User: My target is a thioredoxin-dependent peroxiredoxin from an Ignavibacteriales bacterium: MIGMEVENFQLTDQFNNKFDLYENLQQDILLAFYPKDNSPVCTKQLVDYSLNQQELLKFGIKIVGINIEPVESHRSFCANNKIDYPVLSDPDKKVSKYFEAVNFINQNKRKLVLVGKDKKVKFERSSLPMFFVDTRQLLNDLRKTQLL

My starting nanobody is: DVQLVESGGGLVQPGGSLRLSCAASGRTLSSYATGWFRQAPGKAREFVVAIQTDGNTEDAVSLEGRFTISRDNAKNTVYLQINSLRPEDTAVYYCASEGYYDDDYDDVAEIFDYWGQGTLVTVSS

This is the structural model for those sequences.
């Protein structure tokens, strides 16, 4: 998808607030697709991003989590783990499918997509279930591709 | 029926290199994750490296980057390049293709449902 201009979408975050992608593109947006709330690997990943959120913001990157689970699941998951960036509910899988963040049986994959302020995909990275890209590795990958 | 056939194993000297092949039938490998595993005698099966549908790769940290996976979509074949071979790399090497999985596994092998018969790599001492 790198270089592709993405369509707008609107989803609901864990606080029942609307998230509109294009309205948020005053910064680069990192879309973090993840398989399941409360899994140990997903918890570890999303907590790492929460702990390093300010460093991402210094590089003009805002993080947003997405999976197919309902808002109520995200509210509990984020409260229990102190995740304070938006975590979006995609129950009809439209956004997840659009970003190719589902496997062949339409379950969420672990995938990062960085959307630039120009609405174009700057970076994408999929991970197998027990692997994730932490903030340190993400920033290193972005430096290697000259995206920072 | 999905079938995976590994080839390219054999006897090699320490410090040498091999390229293993995994030819697939019954599915297009570019549409699924493909991985390499190995099993030394008397040891548990070990994850080596995998390639995803988008071309991103993941490898076992303990293997120090000596193992490189690649995919040839035209031949429906995945390769494992093994460099700087050591006696401890002696094992049967297995190709595997993604199946059905849930999110939380303790062993990455659990996401793979289709396995080849393996090819033996022997590194002389």
């Amino acid at each position: 998808m790198i270089g592709m201009e993405v369509e707008n979408f609107q989803l609901t975050d864990q606080f029942n607030n609307k998230f509109d992608l294009y309205e948020n593109l005053q910064q680069d947006i990192l879309l973090a697709f993840y398989p399941k709330d409360n899994s140990p690997v997903c918890t570890k990943q999303l907590v790492d991003y929460s702990l390093n959120q300010q460093e991402l913001l210094k590089f003009g990157i805002k993080i947003v989590g997405i999976n197919i689970e309902p808002v109520e699941s995200h509210r509990s998951f984020c409260a229990n783990n102190k995740i304070d960036y938006p975590v979006l509910s995609d129950p009809d899988k439209k956004v997840s499918k659009y970003f190719e963040a589902v496997n062949f049986i339409n379950q969420n994959k672990r995938k990062l997509v960085l959307v630039g302020k120009d609405k174009k995909v700057k970076f994408e990275r999929s991970s197998l279930p027990m692997f994730f890209v932490d903030t340190r590795q993400l920033l290193n990958d972005l430096r290697k591709t000259q995206l920072l | 029926d999905v079938q995976l056939v590994e080839s390219g194993g054999g006897l090699v000297q320490p410090g040498g290199s091999l390229r293993l092949s995994c030819a697939a039938s019954g599915r297009t490998l570019s549409s699924y994750a493909t991985g390499w595993f190995r099993q030394a005698p008397g040891k548990a099966r070990e994850f080596v490296v995998a390639i995803q549908t988008d071309g991103n790769t993941e490898d076992a940290v303990s293997l120090e980057g000596r193992f490189t996976i690649s995919r040839d979509n035209a031949k429906n074949t995945v390769y494992l390049q093994i460099n700087s071979l050591r006696p401890e790399d002696t094992a049967v090497y297995y190709c595997a293709s993604e199946g059905y999985y849930d999110d939380d596994y303790d062993d990455v092998a659990e996401i793979f449902d289709y396995w080849g018969q393996g090819t033996l790599v022997t590194v002389s001492s």

How does it sit?

Model: All structures and outcomes here are computed, not measured. Numbering is sequential along each chain, without an antibody scheme.

CDR2 lies along target R125 to L128, with binder Q52 and D54 hydrogen bonding to target S126. CDR3 reaches target P35, I105 and the hydrophobic L128, P129 and F131. Binder Y32 rests on target F104, and framework F47 on target F131.

User: Say we engineer Q52→L and N56→Y into the binder. Gain, loss, or no real change?

Model: A predicted gain, making this the parent, the design that edits build on. L52 gives up a hydrogen bond but still lies against target S126 to L128, while Y56 keeps the contact with target R125. Extra nonpolar surface may be what helps.

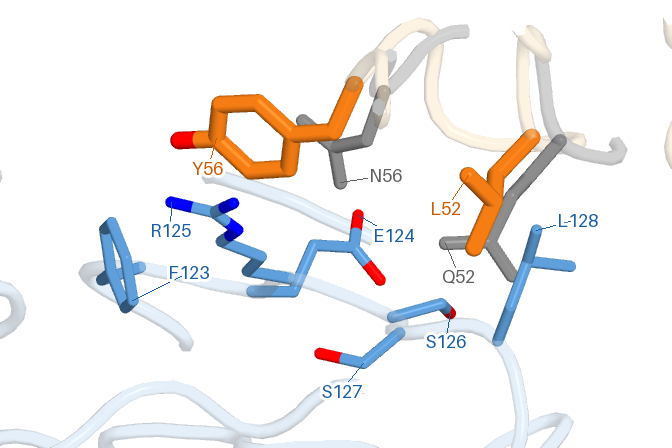
Q52→L and N56→Y beside target F123 to L128, with old side chains gray, new ones orange and target residues blue. Throughout, dashed lines are the polar contacts of just the one model drawn; only those that persist from model to model count as bonds in the text.

User: Do Y100→K, D103→K and D106→W reduce affinity?

Model: No, predicted affinity holds, and the parent stays. K100 keeps target I105 and adds F104, plausibly through its long aliphatic stem. K103 loses target P35 and K36, and W106 finds no steady partner where aspartate grazed target M130.

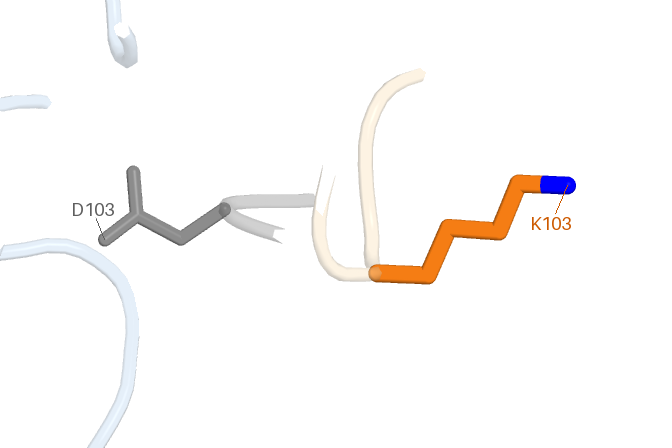
D103→K, with the old binder laid onto the new pose and no target residue close enough to draw.

User: Say what Y32→W and Y101→H do to the interaction.

Model: Nothing notable is predicted, so neither is kept. W32 still meets target F104, and H101 target P129, suggesting that other rings can serve here.

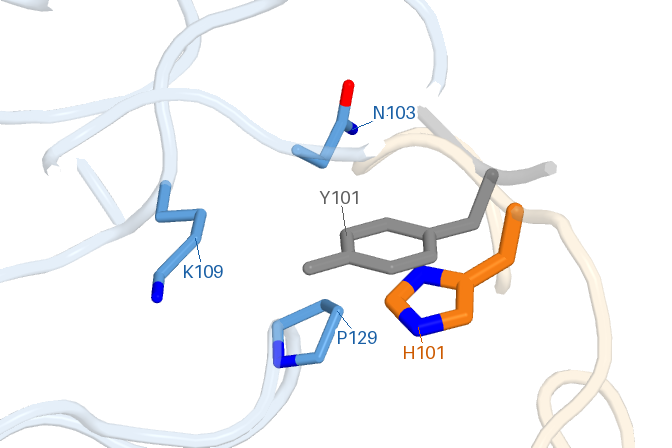
Y101→H near target N103, K109 and P129.

User: Could L52→G and E58→K weaken the interaction?

Model: Yes, a large weakening is predicted, and the parent stays. The variant has no reliable placement. Glycine removes the side chain lying on target S126 to L128, and lysine may suit target L128 and F131 poorly, but either cause is inference.

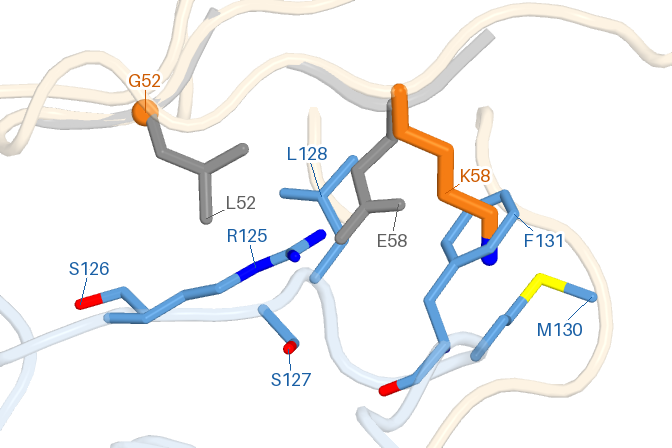
L52→G and E58→K laid onto the earlier pose, near target R125 to L128 and F131.

User: Would a variant with E58→N and Y105→V be preferred over the parent?

Model: No, neither is predicted to bind better, so the parent stays. N58 keeps target L128 and F131 and adds a hydrogen bond to the L128 backbone. Binder position 105 only skims target M130 either way.

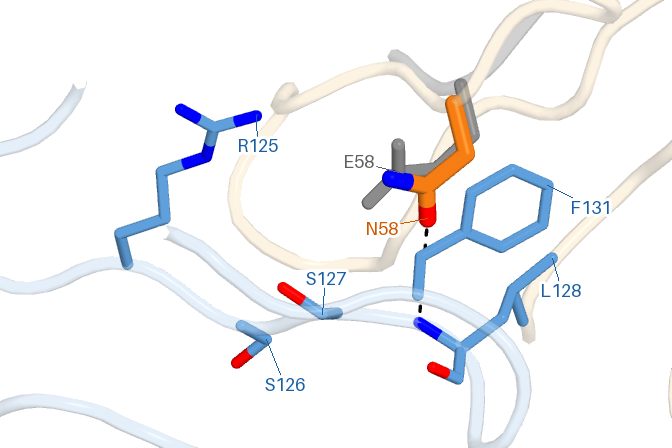
E58→N beside target R125 to L128 and F131.

User: Do Y32→L, D54→Y and D107→I make a better or a worse binder?

Model: A far worse one in the prediction, so they are dropped. No dependable pose emerges. In the parent, D54 hydrogen bonds to the backbone and side chain of target S126, which bulky tyrosine probably cannot reproduce. Losing the ring against target F104 may also matter, whereas D107 only brushes target M130.

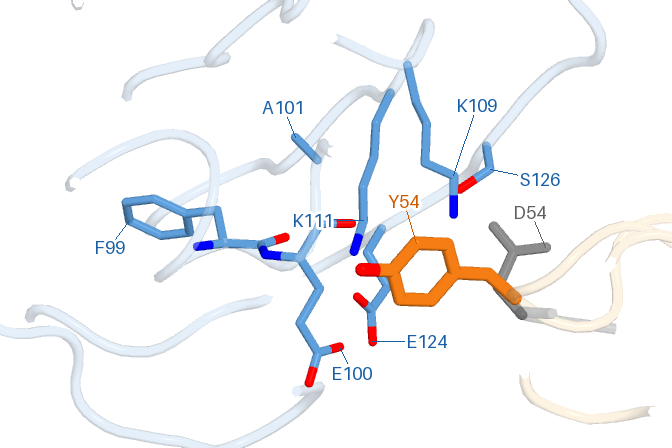
D54→Y laid onto the earlier pose, near target residues including K109, E124 and S126.

User: Say we introduce E58→N, Y100→P and D103→E. Gain, loss, or no real change?

Model: A computed gain, giving a new parent. N58 again bonds to the target L128 backbone, and P100 touches target F104 as well as I105, perhaps also stiffening CDR3. E103 only grazes target K36 and P129, where aspartate lay against P35 and K36. Elsewhere, binder T53 bonds to target K109, and Y56 to the target E124 backbone. No single edit can take the credit.

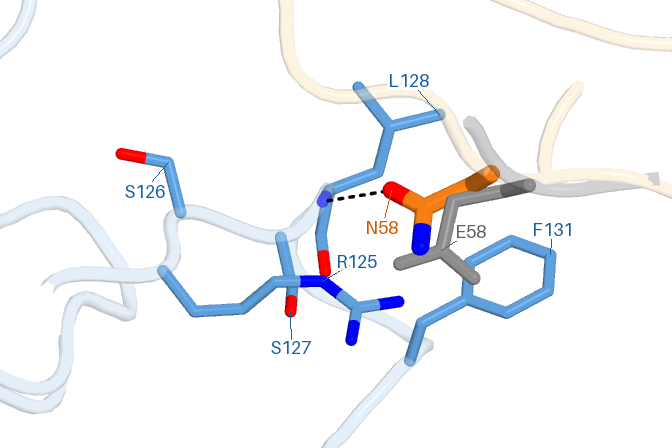
E58→N with target R125 to L128 and F131.

User: Do N58→Q and Y101→E reduce affinity?

Model: Yes, predicted affinity falls sharply, and the parent stays. The pose is too uncertain to read. Longer glutamine may fit less well at target L128, while glutamate puts a charge where tyrosine's ring covered target P129.

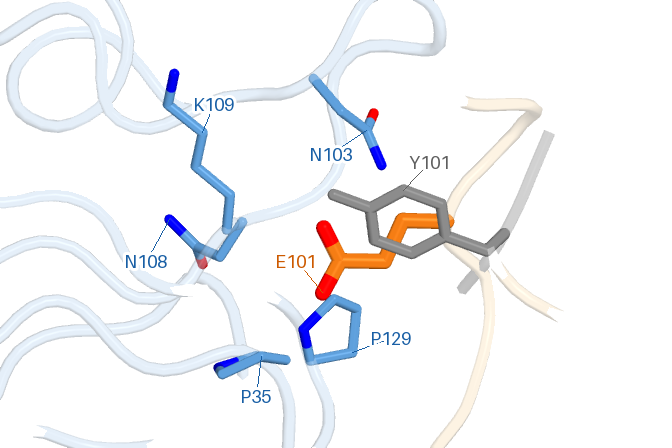
Y101→E near target P35, N103, N108, K109 and P129.

User: What do Y105→T and V108→I do to the interaction?

Model: They tighten the modelled interaction, and this becomes the parent. T105 settles on target P129, where tyrosine only skimmed M130, and I108 shifts from target M130 and F131 to L128. These branched side chains may fit the hydrophobic loop better. Binder Y56 trades target E124 for F123, D102 bonds to target Q107, and T53 loses target K109.

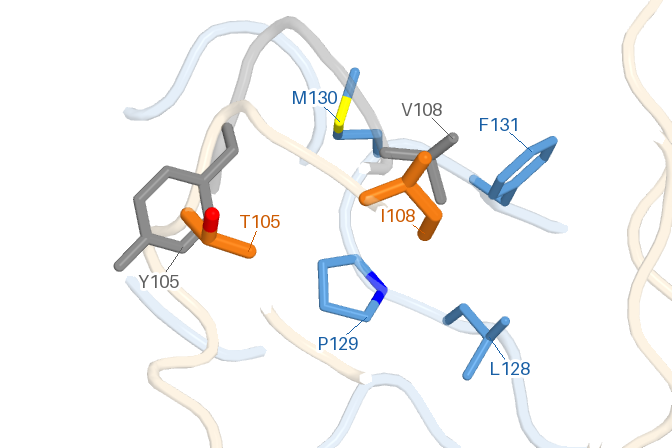
Y105→T and V108→I beside target L128 to F131.

User: Could Y32→F and I108→V weaken the interaction?

Model: Yes, they are expected to, so both are dropped. F32 still meets target F104 but lacks the hydroxyl. V108 moves from target L128 to M130, and binder T105 loses target P129. Either edit could be responsible.

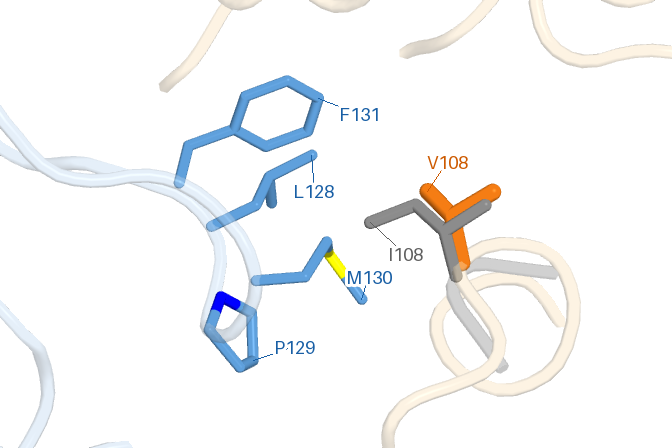
I108→V beside target L128 to F131.

User: Would a variant with N58→Q and Y101→M be preferred?

Model: No, the parent is predicted to bind far better. Q58 keeps the bond to target L128, but M101 loses target P129 and the backbone bond to target N103. That suggests the ring matters, although both large losses involving position 101 also carry N58→Q.

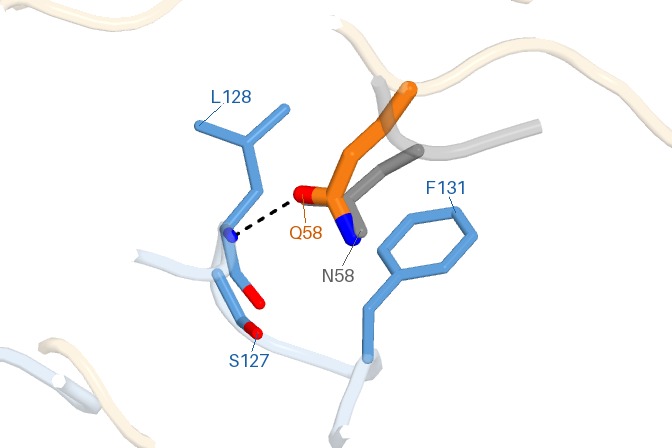
N58→Q beside target S127, L128 and F131.

User: Assess whether L52→Y and D102→S make a better or a worse binder.

Model: A much worse binder by prediction, so the parent stays. Y52 remains on target S126 to L128 and bonds to the L128 backbone, while binder N58 loses that bond and T57 loses its own to target R125. The larger ring may crowd CDR2. S102 also gives up the hydrogen bond to target Q107.

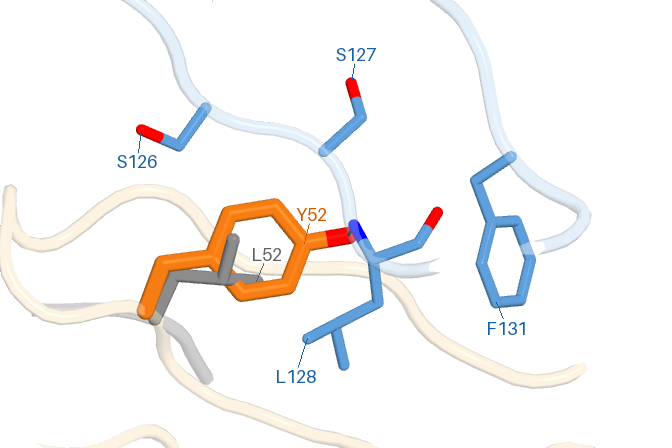
L52→Y beside target S126 to L128 and F131.

User: Say we put in Y56→N and N58→E. Gain, loss, or no real change?

Model: A predicted loss, so neither is kept. N56 retains target R125 but loses F123. E58 touches target L128 and F131 without the backbone bond, plausibly because glutamate lacks asparagine's amide donor.

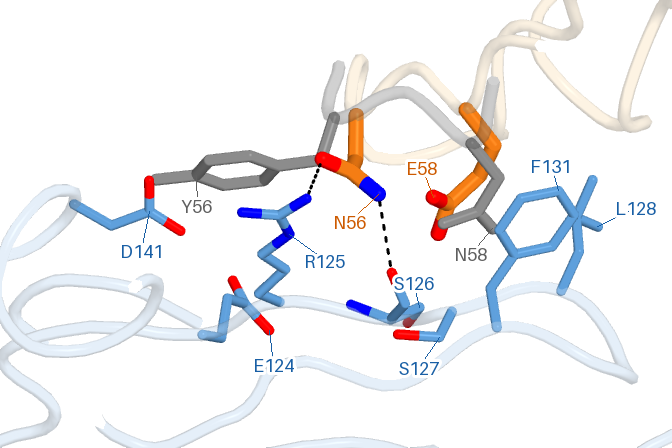
Y56→N and N58→E near target E124 to L128, F131 and D141.

User: Do T53→S, Y101→H and I111→V reduce affinity?

Model: No, computed affinity is about level, and the parent stays. Binder position 53 has no steady contact either way. H101 preserves tyrosine's contacts with target N103 and P129, while the smaller V111 keeps target P129 but loses L128.

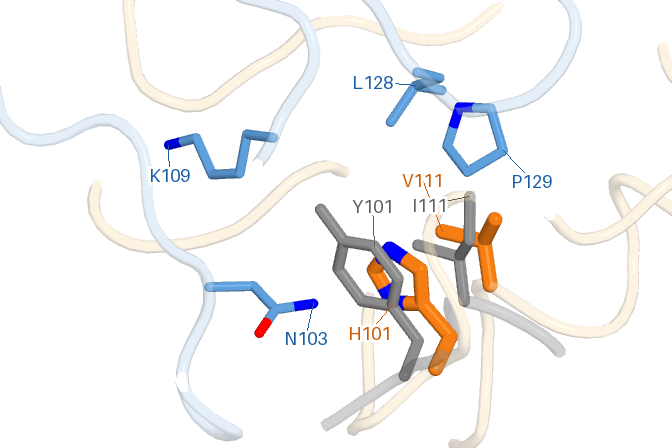
Y101→H and I111→V near target N103, K109, L128 and P129.

User: Say what Y56→N and I108→V do to the interaction.

Model: The predicted interaction holds, and the parent is unchanged. N56 loses target F123, and V108 swaps target L128 for M130. Each edit appeared in an earlier loss, so suspicion shifts toward their partners there, N58→E and Y32→F, though the contacts don't explain a cost for F32.

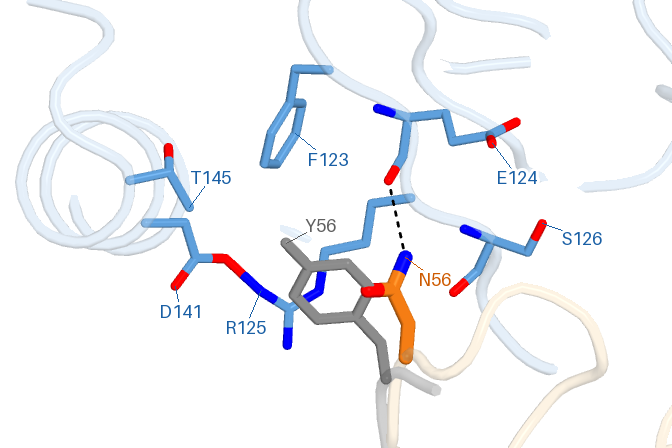
Y56→N near target F123 to S126, D141 and T145.

User: Could P100→Y and E103→D weaken the interaction?

Model: Yes, the predicted weakening is large, and both are dropped. In the parent, E103 lies against target P35, N108 and K109 and bonds to target N103 and Q107. The shorter D103 keeps only target P35. Y100 rests on target I105, which proline only grazed, yet binder D102 loses target Q107. Glutamate's reach and proline's rigidity may both support this loop.

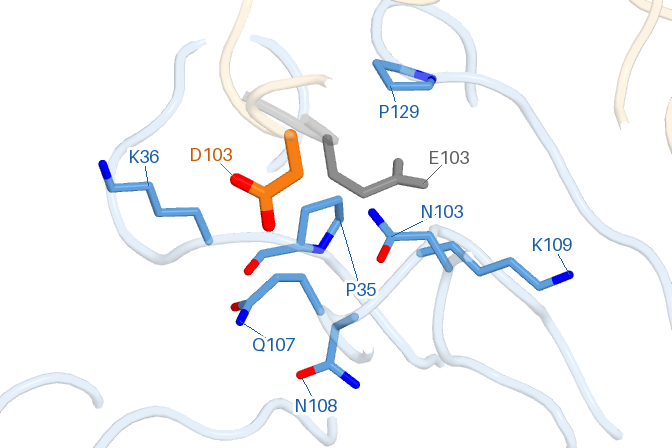
E103→D near target P35, K36, N103, Q107 to K109 and P129.

User: Which design is best overall, and what does this target want?

Model: The best carries Q52→L, N56→Y, E58→N, Y100→P, D103→E, Y105→T and V108→I. It is predicted to bind far better than the start, with moderate confidence in its interface: DVQLVESGGGLVQPGGSLRLSCAASGRTLSSYATGWFRQAPGKAREFVVAILTDGYTNDAVSLEGRFTISRDNAKNTVYLQINSLRPEDTAVYYCASEGPYDEDTDDIAEIFDYWGQGTLVTVSS

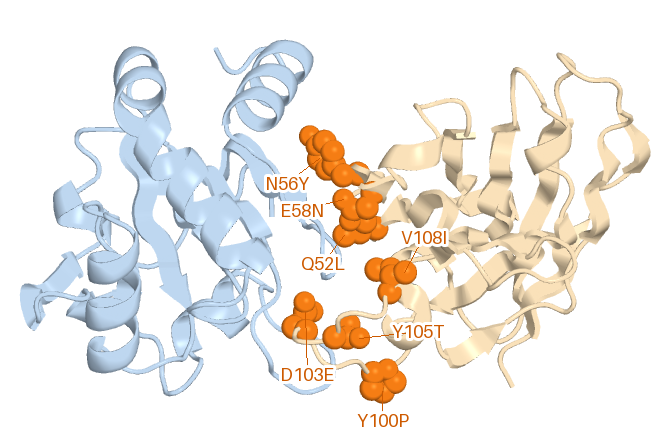
The final complex, with the target pale blue, the binder pale orange and side chains that differ from the start as orange spheres.

Because the edits come in groups, individual preferences are inferred. Along target R125 to L128, the predictions favor a medium-sized hydrophobe at binder position 52 and short hydrogen-bonding side chains, D54 and N58. In CDR3 they favor P100 together with E103, a tyrosine or histidine ring at 101 over target P129, and T105 with I108 against target P129 and L128. Tyrosine or tryptophan at binder position 32 suits target F104, while binder positions 53, 56, 106 and 111 appear more forgiving.

The predictions disfavor combinations that put glycine or tyrosine at binder position 52, tyrosine at 54, or lysine or glutamine at 58, as well as those that remove the ring at 101 or undo P100 and E103 together.